Reading a nanobody interface on holo-[acyl-carrier-protein] synthase

The nanobody covers a patch of helices and loops on bacterial holo-[acyl-carrier-protein] synthase, where hydrophobic side chains lie beside a pair of glutamates.

The target sequence is MLHITGRVRGVGTDIVALQRIAEVCERHPRFPHRILTDAEYAYCQQGKKSFLQHLAGRFAAKEAIIKALGHKVPWRDMEILNHPSGQPYVNLTGEAAERAQGGKIHVSIAHEPTFAIAVAIWEGE

The starting nanobody is EVQLVESGGGLVQPGGSLRLSCAASGFNIENYLMSWVRQAPGKGLEWIGRIFNAELIKYNPSLKSLVTISRDNSKNTLYLQMNSLRAEDTATYYCATLIFTPSAPGMYYWGQGTTVTVSS

Backbone model:
Amino acid sequence: MLHITGRVRGVGTDIVALQRIAEVCERHPRFPHRILTDAEYAYCQQGKKSFLQHLAGRFAAKEAIIKALGHKVPWRDMEILNHPSGQPYVNLTGEAAERAQGGKIHVSIAHEPTFAIAVAIWEGE
Amino acid sequence: EVQLVESGGGLVQPGGSLRLSCAASGFNIENYLMSWVRQAPGKGLEWIGRIFNAELIKYNPSLKSLVTISRDNSKNTLYLQMNSLRAEDTATYYCATLIFTPSAPGMYYWGQGTTVTVSS
Repeated sequence: MLHITGRVRGVGTDIVALQRIAEVCERHPRFPHRILTDAEYAYCQQGKKSFLQHLAGRFAAKEAIIKALGHKVPWRDMEILNHPSGQPYVNLTGEAAERAQGGKIHVSIAHEPTFAIAVAIWEGE
Repeated sequence: EVQLVESGGGLVQPGGSLRLSCAASGFNIENYLMSWVRQAPGKGLEWIGRIFNAELIKYNPSLKSLVTISRDNSKNTLYLQMNSLRAEDTATYYCATLIFTPSAPGMYYWGQGTTVTVSS
């Protein structure tokens, strides 16, 4: 359940075509490891959705986080995992954590057969 | 074990049609990009197209009007329908897939191919 008690500092959204992600993966086989942490990679292989759909969703979510923060940060500084309920949550490290200034990032991800969309909300302390 | 086995090749007359099959095992094709590639004798590889799902199919523009890629997820099988075949379509036809593993970049897995000969 989304629970915001602090000030909203930023909002970001992104939409990603699965075909674009497929093409990047075909040209750059290491692309998923550049985007995903090891824990995210393991999660993307275990779910009912395809690896490509999970990857596209995480890519869209991380782009949305960057827009919400207003600064480009390393992909692997953002880790998106799931509660047992399936609801996503975000762990920030390194530069991403510094840019969040002690605040929280909330994300929501949706999928269709041909694209993924994500929203990110940056909540201040 | 990942395995791809093509079948349905053979001798066909010019103007004819043929449907090739690629039976997959060791993974579910609905979760991965599946491709068809061909190689004419003495020539390089030519990409035919790829499918991820019914709404995400891409073809080589030069072959688009001649081929149709489809799949049957319940049979874990990929298909290539070819029409109006000509002598230049004589080739070995391969299916391939890009599979990601936890410890390595994605790897392509290839079938052994099925040979199509278009000749009178």

Numbering runs sequentially along each chain, without an antibody scheme. The structures and the effects on binding described here all come from computation, not measurement.

At the start, the binder's CDR1 touches target Ala22, Glu26 and Ser50, its CDR2 forms salt bridges with target Glu23 and Glu26, and its CDR3 lies around target Pro29 and Tyr41. Each candidate is made from, and compared with, the best design so far, called the incumbent.

What does F100I/A104D do in CDR3, where binder Phe100 nestles among target Cys25, Pro32, Tyr41 and Phe51, and binder Ala104 grazes target His33 and Tyr41? The candidate is predicted to bind much more weakly and has no reliable modelled placement. Losing the aromatic ring, adding a charge or both could be responsible.

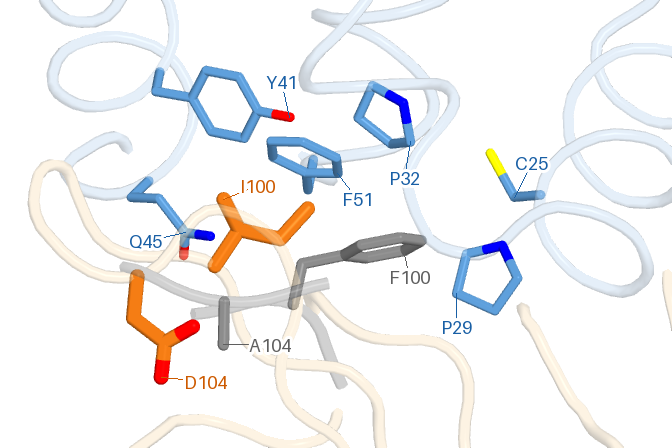
F100I/A104D is shown near target Cys25, Pro32, Tyr41 and Phe51, with old side chains gray, new ones orange and target residues blue. These views use one predicted model apiece and draw its polar contacts as dashes; only those that persist from model to model count as bonds in the text.

How does F100L/T101M fare, replacing the same ring along with binder Thr101, which has a backbone hydrogen bond to target Tyr41? Computed binding goes down sharply, and the complex is too uncertain to read. Leucine is hydrophobic but may lack the ring's reach, though methionine could also contribute.

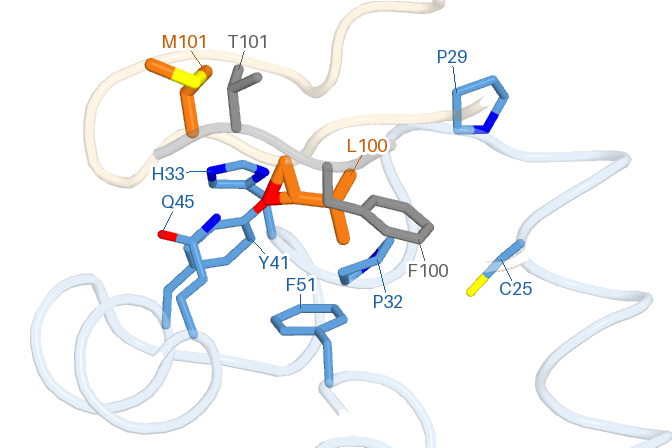
F100L/T101M is shown with target Cys25, Pro32, His33, Tyr41, Gln45 and Phe51.

What about F100S alone, putting a small polar side chain where the ring meets target Tyr41 and Phe51? Predicted affinity is far lower, again without a dependable pose. This isolates binder position 100 and suggests that its hydrophobic packing anchors the interface.

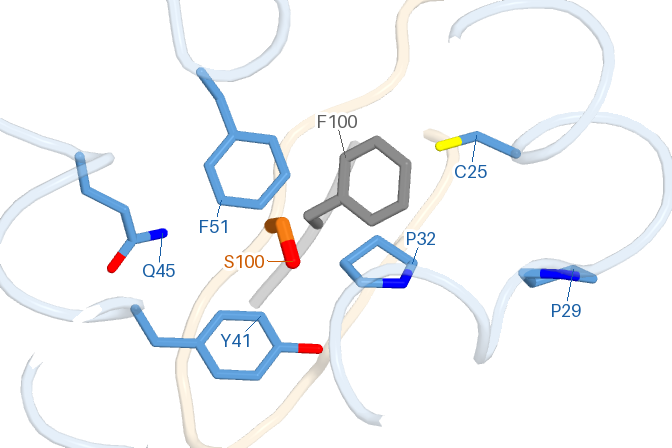
F100S is shown among target Cys25, Pro32, Tyr41 and Phe51.

In CDR1, binder Asn31 rests against target Ser50, so what follows from N31T? The substitution is predicted to be tolerated, with little change, and the starting design remains the incumbent. Threonine touches the same serine, so one small polar residue apparently serves as well as another.

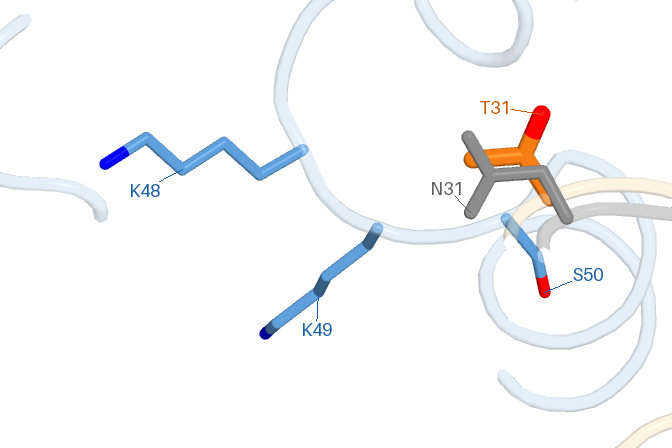
N31T is shown beside target Lys48, Lys49 and Ser50.

What happens with F52L/G106A, given that Phe52 in CDR2 contacts target Ser50, Leu52 and Gln53, while Gly106 in CDR3 shares a backbone hydrogen bond with target Pro29? The candidate is predicted to bind more tightly and becomes the incumbent. Binder Leu52 now sits against target Ala22, and binder Ala106 keeps the hydrogen bond while also packing against the proline.

Elsewhere, binder Phe100 reaches target Leu52, binder Thr101 gains a backbone hydrogen bond to target His33, and binder Pro102 meets target Tyr41. The smaller leucine and added methyl group may let CDR3 settle closer, but neither substitution can be credited alone.

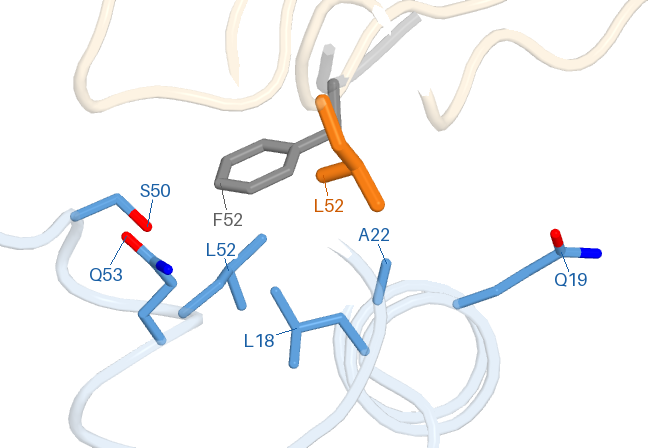
F52L is shown with target Ala22, Ser50, Leu52 and Gln53.

Where does N31S/F100M lead, changing both the binder's contact with target Ser50 and its ring in the hydrophobic cluster? It is expected to reduce affinity greatly, and no trustworthy pose emerges. Given the earlier candidates, flexible methionine in place of the ring is the likelier cause, although the serine is not tested separately.

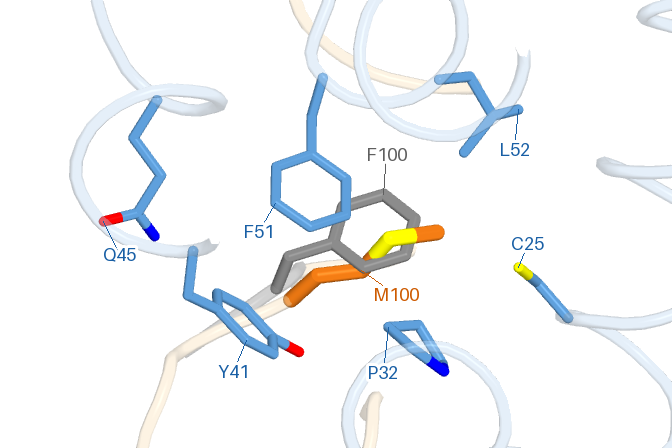
F100M is shown among target Cys25, Pro32, Tyr41, Phe51 and Leu52.

Does T101I matter, when binder Thr101 engages target His33 and Tyr41 through backbone hydrogen bonds? Predicted affinity is about the same, and the incumbent stays. Isoleucine preserves these bonds, suggesting that the threonine hydroxyl is dispensable.

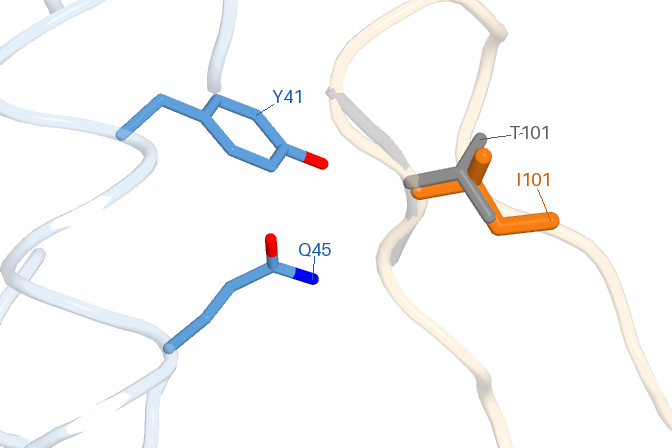
T101I is shown near target Tyr41 and Gln45.

What of T101Q/P105T, which alters that threonine together with Pro105, a CDR3 residue lying against target Pro29 and Arg30? Computed binding goes down. Binder Thr105 only skims the target, and binder Gln101 keeps the bond to target Tyr41 but loses the one to His33. Binder Pro102 lets go of both those residues, though binder Ala104 now packs against them, and binder Asn31 leaves target Ser50. The proline may have held the loop in shape, but the effects cannot be separated.

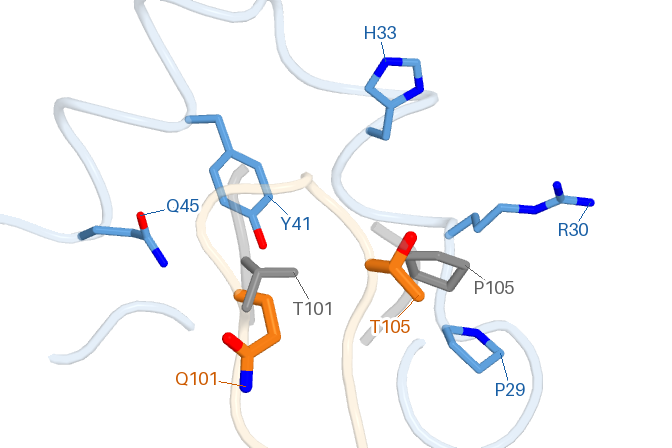
T101Q/P105T is shown with target Pro29, Arg30, His33 and Tyr41.

How does F100L behave by itself, now that the ring touches target Leu52 as well as Cys25, Pro32, Tyr41 and Phe51? It is predicted to be severely damaging, leaving no credible placement. Hydrophobicity alone seems insufficient here, and the site probably needs a broad, flat aromatic surface.

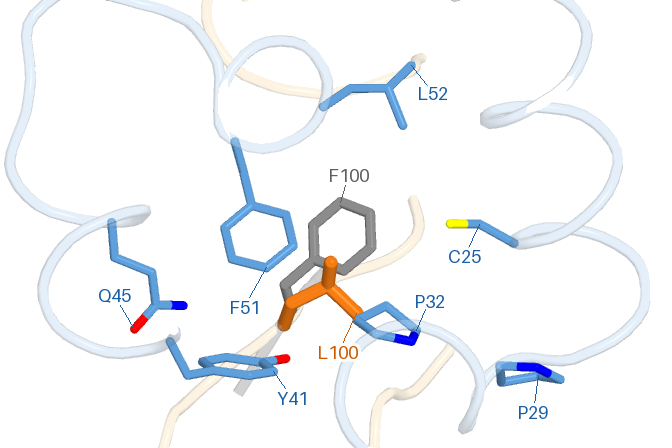
F100L is shown among target Cys25, Pro32, Tyr41, Phe51 and Leu52.

What comes of N31L, which makes the CDR1 side chain against target Ser50 nonpolar? Predicted affinity is higher, and the substitution joins the incumbent. Leucine keeps the serine contact and extends to target Lys49, although binder Leu98 loses touch with target Cys25. It plausibly lies along the hydrocarbon part of the lysine, a contact that neither asparagine nor threonine makes.

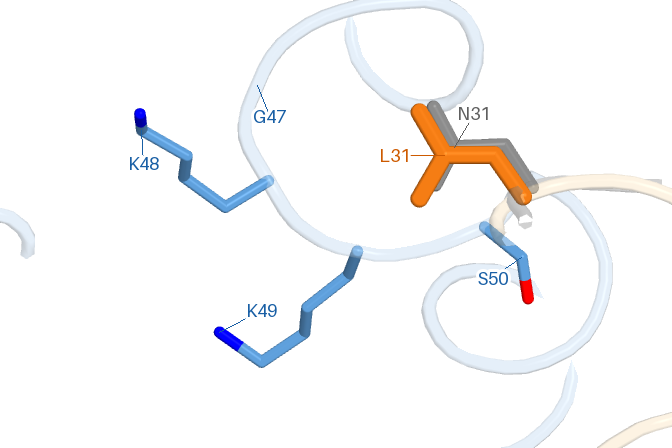
N31L is shown beside target Gly47, Lys48, Lys49 and Ser50.

Binder Glu55 in CDR2 touches target Pro113, and binder Pro105 still meets target Pro29 and Arg30, so how does E55H/P105N do? It is predicted to bind more weakly. The histidine adds contact with target Thr114, but the asparagine hardly reaches the target. Binder Thr101 and Pro102 lose their backbone bonds to target His33, and Pro102 also parts from target Tyr41. The resemblance to T101Q/P105T points to the missing proline without proving it responsible.

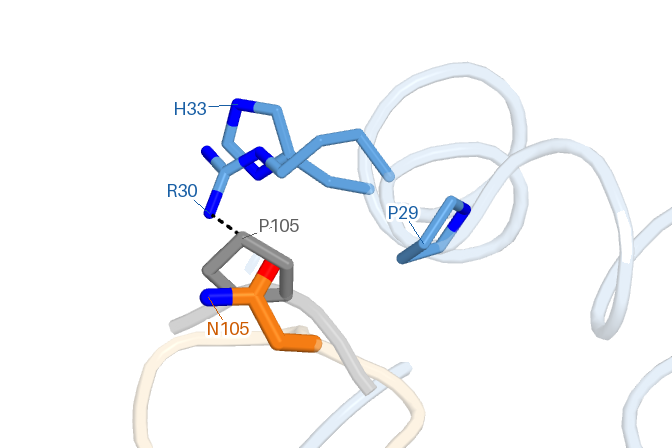
P105N is shown with target Pro29, Arg30 and His33.

What does A104K change, placing a long, positive side chain where the binder's alanine brushes target His33 and Tyr41? Computed binding is essentially level, so alanine stays. The new residue makes a backbone hydrogen bond to target His33 but no salt bridge, so its charge probably adds little.

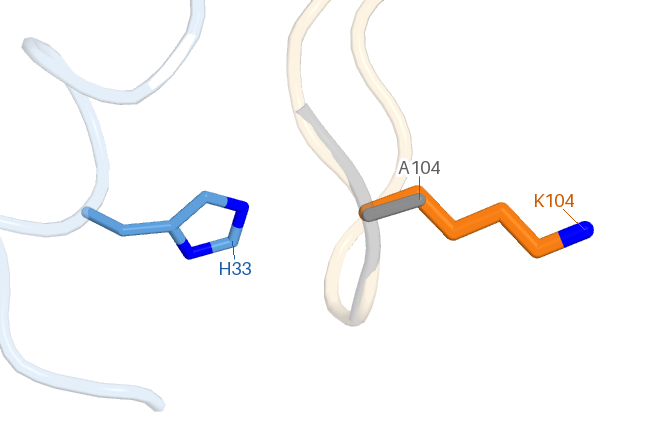
A104K is shown beside target His33.

And S103H, at the neighboring CDR3 serine that only lightly touches target His33? It is predicted to be tolerated without clear gain and is not carried forward. Binder His103 forms a backbone hydrogen bond to target His33 while binder Pro102 loses its own, which may be an even trade.

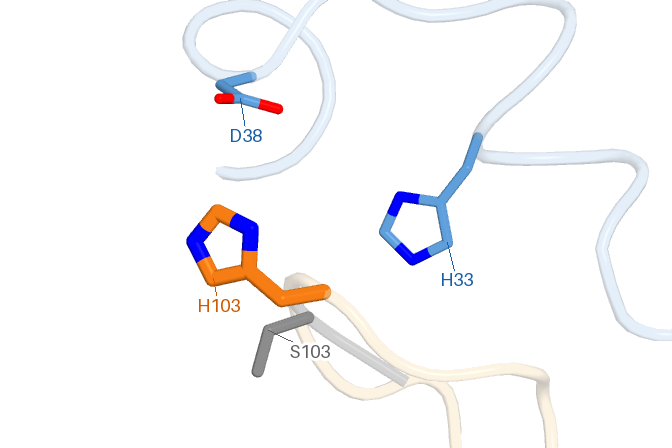
S103H is shown near target His33 and Asp38.

How does T101P turn out, closing a ring at the binder position with backbone bonds to target His33 and Tyr41? It is expected to enhance affinity and enters the incumbent. Those bonds persist, and binder Phe100 adds a backbone bond to target Tyr41. Meanwhile, binder Pro102 loses its contacts with target His33 and Tyr41, and binder Leu33 leaves target Glu26. The contacts alone do not explain the gain. Since isoleucine makes little difference here, proline may help by restricting the backbone to a suitable shape.

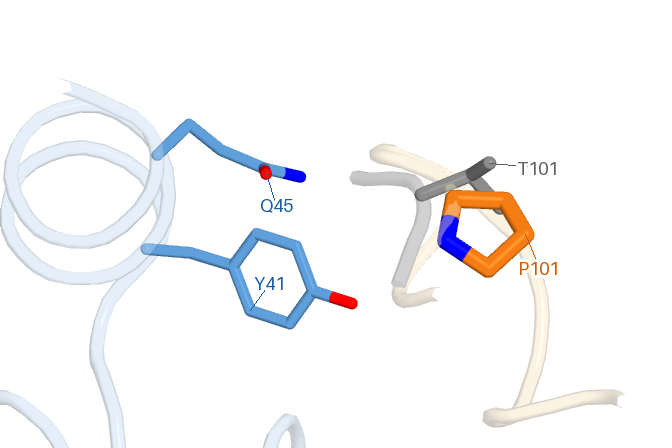
T101P is shown near target Tyr41 and Gln45.

What results from L52M, lengthening the CDR2 side chain that rests on target Ala22? Predicted affinity is lower, and leucine stays. Methionine contacts target Leu18 and Leu52 instead, and binder Tyr108 gains contact with target Glu26. Like the original phenylalanine, methionine misses the alanine, so compact, branched leucine may simply fit this helix better.

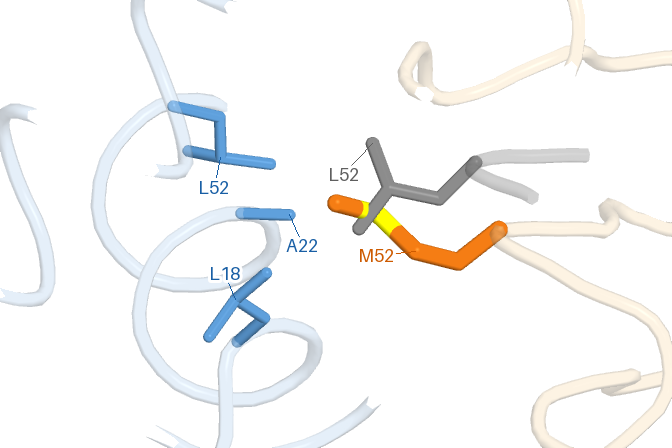
L52M is shown with target Leu18, Ala22 and Leu52.

The best design overall carries N31L/F52L/T101P/G106A. It is predicted to bind much more tightly than the start, and its interface is modelled with confidence.

Its sequence is EVQLVESGGGLVQPGGSLRLSCAASGFNIELYLMSWVRQAPGKGLEWIGRILNAELIKYNPSLKSLVTISRDNSKNTLYLQMNSLRAEDTATYYCATLIFPPSAPAMYYWGQGTTVTVSS

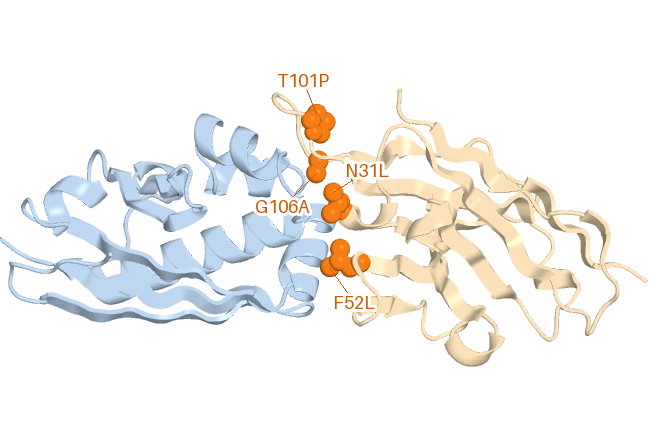
The final complex is shown with the target pale blue, the binder pale orange and the side chains that differ from the start as orange spheres.

Against this target, the predictions favor phenylalanine at binder position 100 above all, set among target Cys25, Pro32, Tyr41, Phe51 and Leu52. Around it they favor a CDR3 that is probably stiffened by Pro101 and Pro105, with backbone hydrogen bonds to target Pro29, His33, Tyr41 and Gln45. Binder Ala106 against target Pro29 and binder Leu52 against target Ala22 are favored as a pair. Leucine is also preferred at binder position 31, beside target Ser50, although its Lys49 contact is absent from the final model. Binder Arg50 and Lys58 retain their salt bridges to the target's glutamates, but no candidate tests them.

The predictions argue against aliphatic or small polar residues at binder position 100, against methionine at 52 and, less certainly, against replacing Pro105. Binder positions 103 and 104 accept histidine and lysine respectively, with no clear predicted benefit.